# Designing an antibody Fv against the phage regulator AlpA

The target is AlpA, a phage transcriptional regulator from the Terrabacteria group: MTAAQVPSSGQLLYTINDVTALTRISRSTIYEHIAAGRLKVVRIGRAVRITRGELERWISDLEERGGDDIA

The starting Fv, with heavy (H:) and light (L:) chains each numbered sequentially: VH: EVQLVESGGGLVQPGGSLRLSCAASEFTFSDYDMSWVRQAPGKGLEWVSVIYYSGSTYYADSVKGRFTISRDNSKNTLYLQMNSLRAEDTGVYYCAREGPYGLDYWGQGTLVTVSS VL: DIQMTQSPSSLSASVGDRVTITCQASQDIDYGLNWYQQKPGKAPKLLIFDADILMTGVPSRFSASGSGTDFTFTISSLQPEDIATYYCHQDYDDIMTFGQGTRLEIK

Backbone model:
């Protein structure tokens, strides 16, 4: 049984560090996806956040590509 | 490529006023936060002010109450109104874009000299 | 305001040397620290953001590390074109601050 999933919560916005913890994908790789336009972020003052909806879309996109080369 | 062009620098006496402009192009200006950063001759960088895309503003203590940052999104232009200028305000003033990666694009700078 | 203490203020090194510059924040800024290079007469250039991530096109001899209050910037093998002043900068807070800079020269 996979225990890597975040418990169901009301959290609507995720930090880059939250996404790293949830996915085990490094901050550097997450920023590469942001730069390539594959993962959208929002800015609230100095805060960089990923919405729950965008995170779910991004994870689904990764699953559908079957581990496509991201280079 | 993103371009930022400052203008409006020059020689001004202490107590005087000056307005700097920064013309932005090649990106959606209204989506980005913008900063002014200055550098006195032979000295380090000093952050001056930021204006967020929402319109919220913040200032370094050294300029608060004397400088006003503003933007006109219809003209893709950032402004810095500088009042009650002092000799220590002398320096090169840079316009810089706040990207997701820090201050990712900078203008060439415009020189402000405050001297009697 | 968050104060950034950068060390050393100047540094002279030979081509091929490893160069290390440090930056200390007066409070925890998580990963909210960037590194800039400024060559004489030019605008600063962003090299490293979010404490340790290189901008596209920055040579791999540049690296950085740290989080919280203590940050390190390294040039693994100094090149002549690396003559510049280097700045750390925190953008964690709405009121941003730069370190005082490190002037790097080649012996």
């Amino acid at each position: 049984m996979t225990a890597a999933q975040v418990p169901s919560s009301g959290q609507l916005l995720y930090t880059i560090n939250d996404v790293t913890a949830l996915t085990r994908i490094s901050r550097s790789t997450i920023y590469e996806h942001i730069a390539a336009g594959r993962l959208k972020v929002v800015r609230i003052g100095r805060a960089v956040r990923i919405t729950r909806g965008e995170l779910e879309r991004w994870i689904s996109d990764l699953e559908e590509r079957g581990g496509d080369d991201i280079a | 490529e993103v371009q930022l062009v400052e203008s409006g620098g020059g020689l001004v006496q202490p107590g005087g006023s000056l307005r700097l402009s920064c013309a932005a192009s090649e990106f959606t200006f209204s989506d980005y936060d913008m900063s002014w950063v200055r550098q006195a001759p032979g000295k380090g960088l000093e952050w001056v002010s930021v204006i967020y895309y929402s319109g919220s503003t913040y200032y370094a203590d050294s300029v608060k109450g004397r400088f006003t940052i503003s933007r006109d999104n219809s003209k893709n232009t950032l402004y810095l109104q500088m009042n009650s200028l002092r000799a220590e305000d002398t320096g090169v003033y840079y316009c810089a874009r706040e990207g997701p990666y820090g201050l990712d694009y900078w203008g060439q700078g415009t020189l402000v000299t405050v001297s009697s | 305001d968050i104060q950034m203490t950068q060390s050393p203020s100047s540094l002279s090194a030979s081509v091929g040397d490893r160069v290390t510059i440090t930056c200390q924040a007066s409070q925890d800024i998580d990963y909210g620290l960037n590194w800039y290079q400024q060559k004489p007469g030019k605008a600063p250039k962003l090299l490293i953001f979010d404490a340790d991530i290189l901008m596209t096109g920055v040579p791999s001899r540049f690296s950085a590390s740290g989080s919280g209050t203590d940050f390190t910037f390294t040039i693994s093998s100094l090149q002549p074109e690396d003559i510049a002043t280097y700045y750390c900068h925190q953008d964690y807070d709405d009121i941003m601050t730069f370190g005082q800079g490190t002037r790097l020269e080649i012996k």

All structures here are computed, so every effect on binding is a prediction rather than a measurement.

## The CDR3 loops

What happens when L:D93S swaps an aspartate in CDR-L3 for serine?

Result: Predicted affinity is essentially unchanged. Neither the starting design nor this candidate settles into a reliable pose on the target, so there are no contacts to compare. L:Asp93 stays.

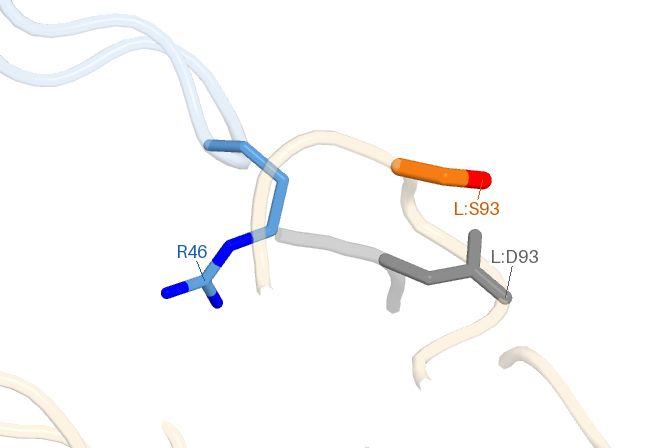
L:D93S near target Arg46, with the old side chain in gray, the new one in orange and the target in blue. Dashes in these pictures mark polar contacts in a single prediction; the discussion ignores those that don't recur across predictions.

How does L:M96Q, a polar substitution in the same loop, fare?

Result: The candidate is expected to bind about as well as the start. Its placement on the target is still uncertain, and the change is not kept.

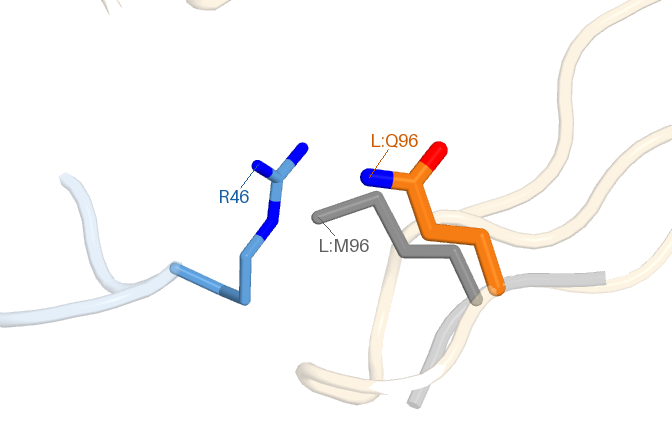
L:M96Q near target Arg46.

What does H:P100V do in CDR-H3?

Result: Predicted affinity increases. A credible pose emerges, with H:Val100 resting against target Tyr31. Valine offers a branched nonpolar surface and lifts proline's restriction on the backbone, either of which may help the loop fit. This candidate becomes the best design so far.

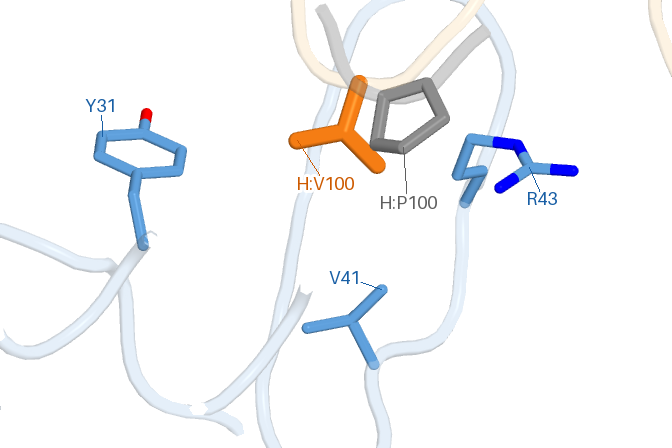
H:P100V with target Tyr31, Val41 and Arg43.

What comes of changing neighboring CDR-L3 aspartates with L:D93F/D94P?

Result: This candidate is expected to be a weaker binder. L:Asp93 had grazed target Arg46, and L:Asp94 had grazed Gly45 and Arg46; now the pose becomes unreliable. Losing negative charge near an arginine could be responsible, as could the added bulk or a stiffer loop. The two effects cannot be separated, and both aspartates stay.

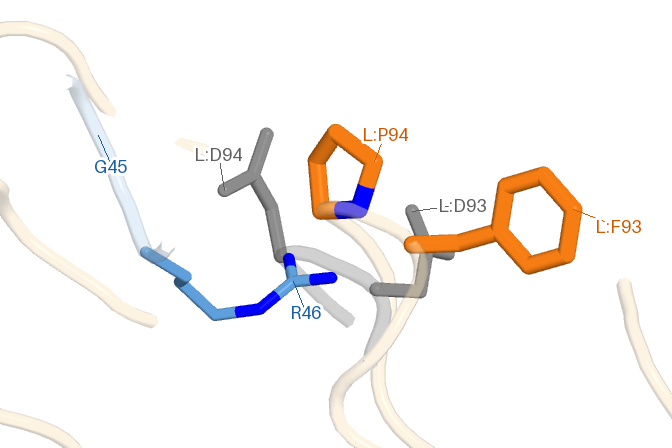
L:D93F/D94P with target Gly45 and Arg46.

What does L:M96Q do with H:Val100 in place?

Result: Predicted affinity holds level. L:Met96 lies against target Arg46, which glutamine only brushes, while H:Val100 and H:Tyr101 pick up contact with target Val48. These shifts bring no net benefit, so methionine remains.

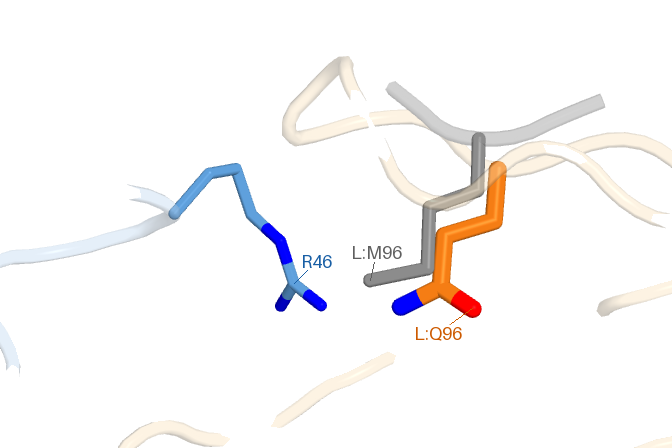
L:M96Q beside target Arg46.

Does it matter if H:Y101F removes a hydroxyl group from CDR-H3?

Result: The model expects a stronger binder. H:Tyr101 had contacted target Tyr31 and Ala35 and hydrogen-bonded to their backbone. Phenylalanine gives up those bonds and nestles against Tyr31 and Val48, and H:Val100 also reaches Val48. A plausible reading is that this nonpolar patch suits a plain ring, which need not position a hydroxyl or strip water from it. The change is carried forward.

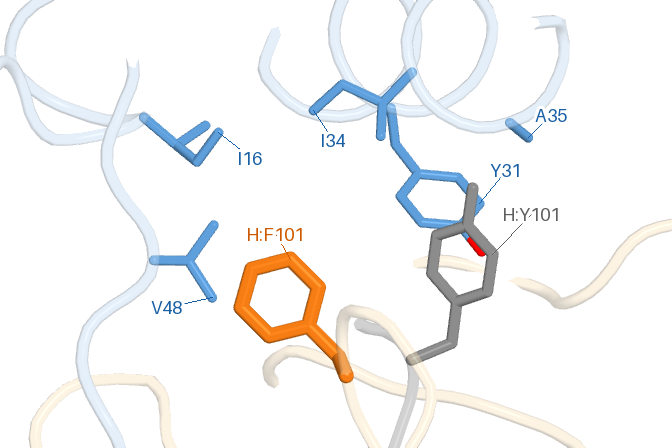
H:Y101F among target Ile16, Tyr31, Ile34, Ala35 and Val48.

## CDR-L1 and CDR-H2

What is the effect of L:Y31Q in CDR-L1?

Result: There is no clear shift in predicted affinity. L:Tyr31 leans on target Arg27, whereas glutamine makes only glancing contact with Asn17 and Arg27. The ring seems dispensable, but glutamine offers no advantage and is not adopted.

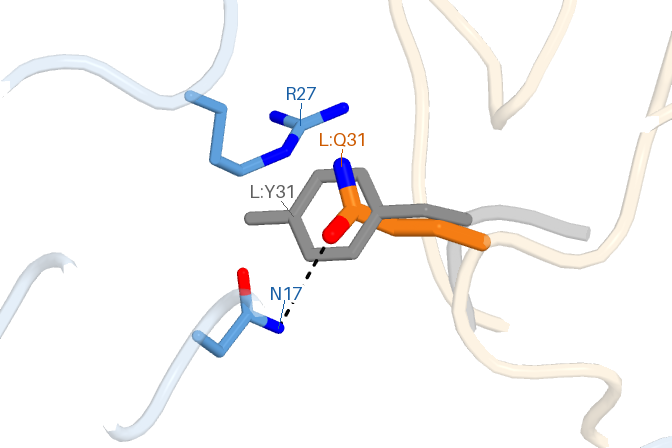
L:Y31Q with target Asn17 and Arg27.

What if H:Y53K puts a lysine in CDR-H2?

Result: Expected binding matches that of the best design so far. H:Tyr53 hydrogen-bonds to the backbone of target Arg43, while lysine finds no lasting partner. That bond apparently adds little, perhaps because water can replace it. Tyrosine stays.

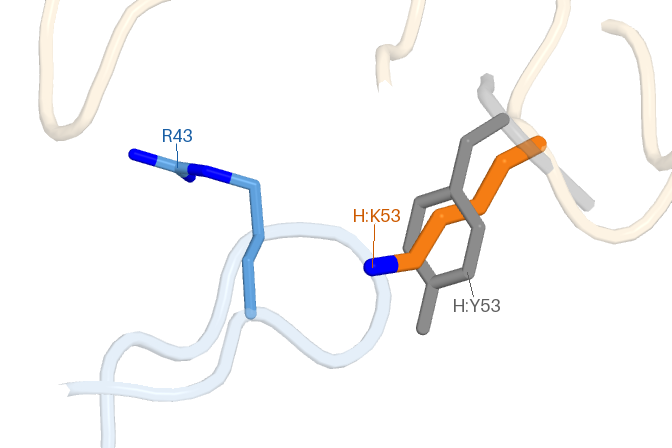
H:Y53K near target Arg43.

## CDR-H1

How does H:D33Y, which trades an acid for an aromatic ring, play out?

Result: Predicted affinity rises. H:Asp33 had formed a salt bridge with target Arg43. Tyrosine instead lies against Arg43 and Gly45 and hydrogen-bonds to the Gly45 backbone. Glycine has no side chain, so its backbone is open to a close approach by a ring.

The surroundings adjust too. H:Tyr52 switches from packing against target Arg46 to hydrogen-bonding with it, H:Phe101 gains contact with Ala35, and L:Asp91 loses its salt bridge to Arg46. The closer fit appears to outweigh the lost charge pairing, and this is now the best design so far.

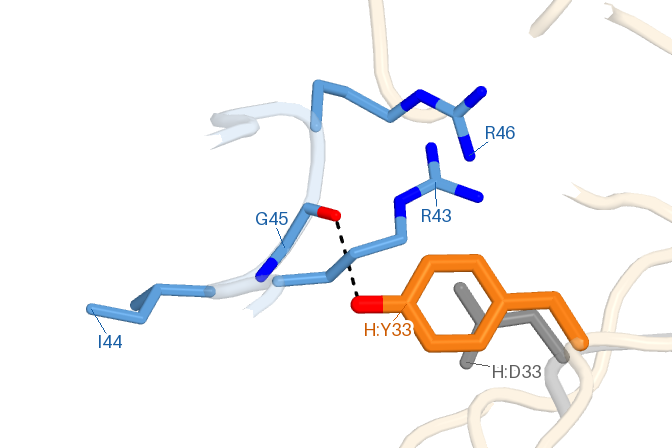
H:D33Y with target Arg43, Ile44, Gly45 and Arg46.

And what does H:Y33R do at the same position?

Result: Predicted affinity decreases sharply. The tyrosine's contacts with target Arg43 and Gly45 give way to a complex with no dependable pose. Arginine probably suffers both from lacking the ring and from bringing positive charge toward target Arg43 and Arg46. H:Tyr33 is retained.

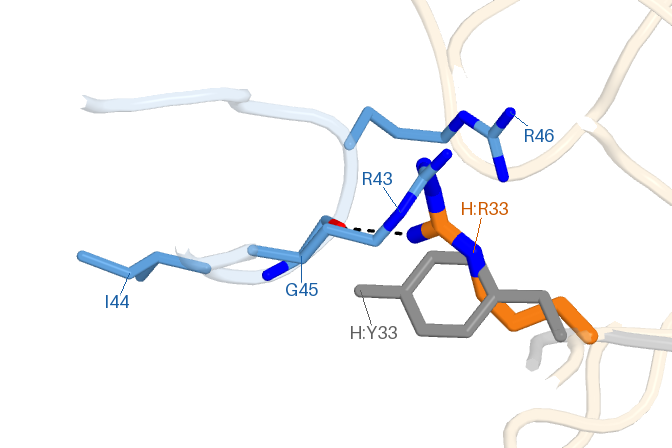
H:Y33R with target Arg43, Ile44, Gly45 and Arg46.

## CDR-H3 and the light-chain loops

What happens when H:E98D/L:Y31R alters CDR-H3 and CDR-L1 together?

Result: The candidate is expected to be a stronger binder. The shorter H:Asp98 preserves glutamate's salt bridges to target Arg43 and Arg46 and adds a backbone hydrogen bond with Arg43, while H:Gly99 loses one. H:Val100 gains contact with Arg43, and L:Met96 takes up contact with Arg46 as L:Asp94 lets go of it.

L:Tyr31 had only skimmed target Asn17 and Arg27 in the preceding design. L:Arg31 hydrogen-bonds to Asn17 and lies along Arg27 despite their like charges, which the nearby L:Asp50 and L:Asp52 may offset. Neither change is tested alone, so the credit belongs to the pair, and both are carried forward.

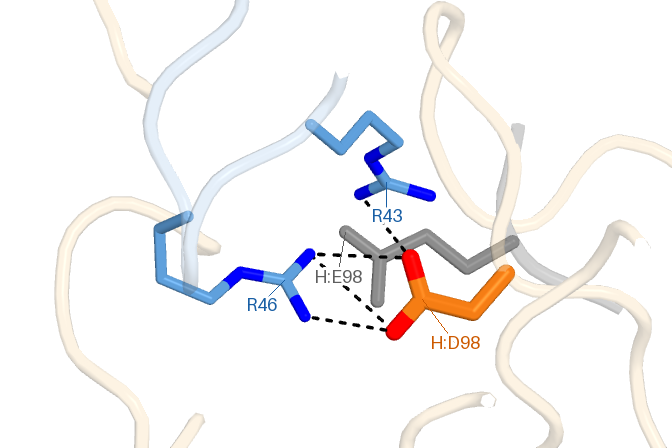
H:E98D with target Arg43 and Arg46.

How does L:M96Q behave in this setting?

Result: Predicted affinity hardly moves. Glutamine again loosens the contact that methionine makes with target Arg46. L:Asp91 regains its salt bridge to that arginine while H:Tyr52 loses its hydrogen bond, suggesting that Arg46 can exchange partners at little cost. L:Met96 stays.

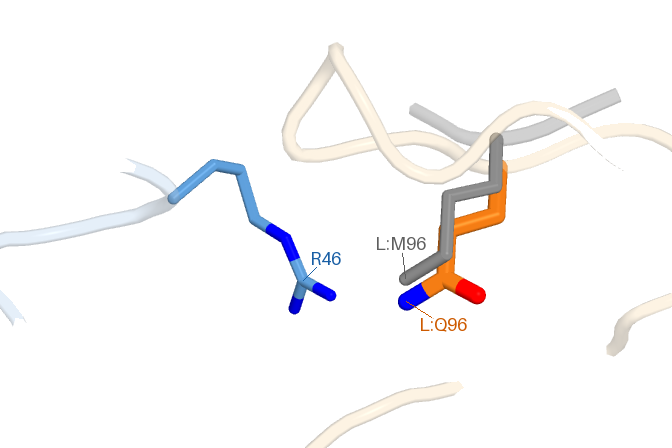
L:M96Q next to target Arg46.

## CDR-H1 and CDR-H2

What follows when H:Y33V puts a small nonpolar residue in CDR-H1?

Result: A much weaker binder is predicted. Valine only just reaches target Arg43 and Arg46, losing tyrosine's packing and its hydrogen bond to Gly45. H:Val100 also loses contact with Arg43, and L:Met96 with Arg46. New interactions from H:Tyr53 and H:Gly99 to Arg43, and from L:Asp91 to Arg46, do not compensate.

Valine is uncharged, so avoiding repulsion is evidently not enough here. It offers neither aspartate's salt bridge nor tyrosine's reach and polar tip, and it is not kept.

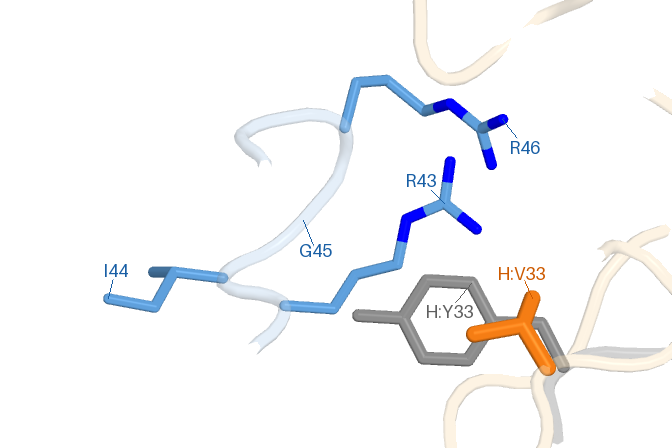
H:Y33V with target Arg43, Ile44, Gly45 and Arg46.

What about H:S54G, which removes a side chain from CDR-H2?

Result: Expected binding stays about the same. Neither serine nor glycine makes sustained contact with the target, which probably explains the indifference. H:Ser54 remains.

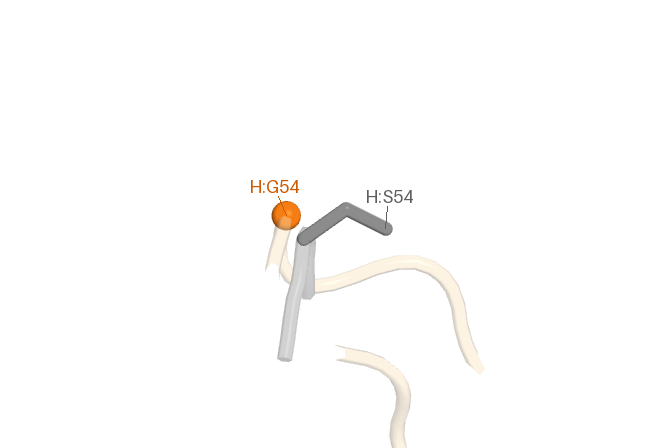
H:S54G, with no target residue close enough to be drawn.

How does H:Y53N, a smaller polar residue next door, compare?

Result: Predicted affinity is again level. Asparagine loses tyrosine's hydrogen bond to the target Arg43 backbone and makes no stable contact of its own, while L:Asp91 gains a salt bridge to Arg46. Together with the lysine candidate, this suggests a tolerant position. The change is left out.

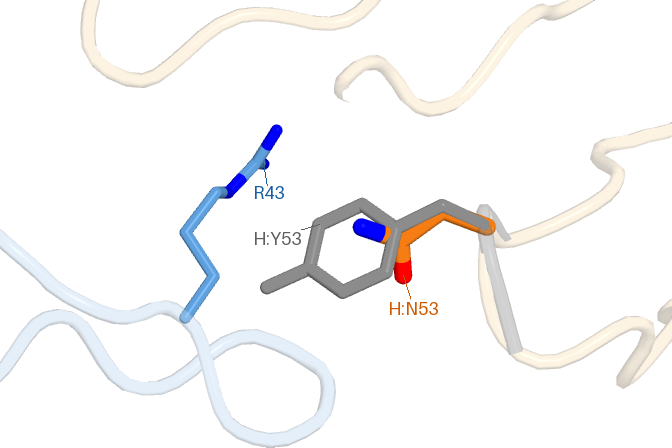
H:Y53N near target Arg43.

## The complete interface

The best design overall carries H:D33Y/E98D/P100V/Y101F and L:Y31R. It has a confidently modeled interface and is predicted to be a far stronger binder than the start.

Its sequence: VH: EVQLVESGGGLVQPGGSLRLSCAASEFTFSDYYMSWVRQAPGKGLEWVSVIYYSGSTYYADSVKGRFTISRDNSKNTLYLQMNSLRAEDTGVYYCARDGVFGLDYWGQGTLVTVSS VL: DIQMTQSPSSLSASVGDRVTITCQASQDIDRGLNWYQQKPGKAPKLLIFDADILMTGVPSRFSASGSGTDFTFTISSLQPEDIATYYCHQDYDDIMTFGQGTRLEIK

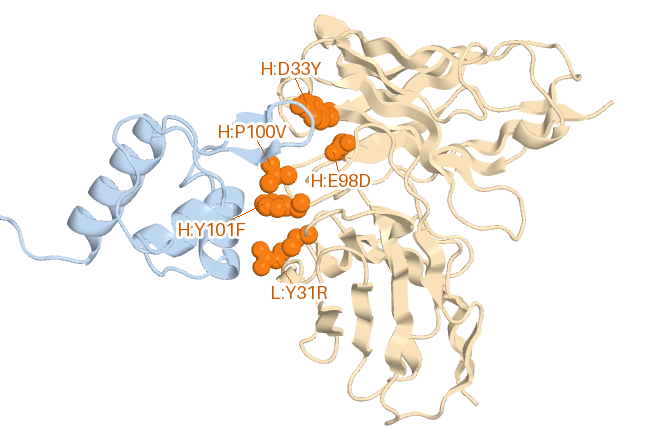
The whole final complex, with the target in pale blue, the binder in pale orange and side chains that differ from the start as orange spheres.

## What AlpA wants from a binder

The predictions favor nonpolar CDR-H3 side chains against the target's helical Tyr31, Ile34 and Ala35 and its strand residue Val48. H:Val100 and H:Phe101 cover this patch, and they are preferred over proline and tyrosine, respectively.

Along target Arg43, Gly45 and Arg46, the models favor an aromatic ring with a hydrogen-bonding tip, backed by negative charge. H:Tyr33 supplies the ring and H:Asp98 bridges the arginines, with support from H:Tyr52, L:Asp91 and L:Met96.

Around target Arg27, L:Asp50 and L:Asp52 provide salt bridges, while L:Phe49, L:Asp50 and L:Ile53 flank target Tyr31. These positions were never varied, so their importance rests on the modeled structure alone. L:Arg31 reaches target Asn17, but is favored only as part of a pair with H:Asp98.

The predictions argue most strongly against arginine or valine in place of H:Tyr33, and also against the combined L:D93F/D94P change. They are largely indifferent to the substitutions tried at H:Tyr53, H:Ser54 and L:Met96.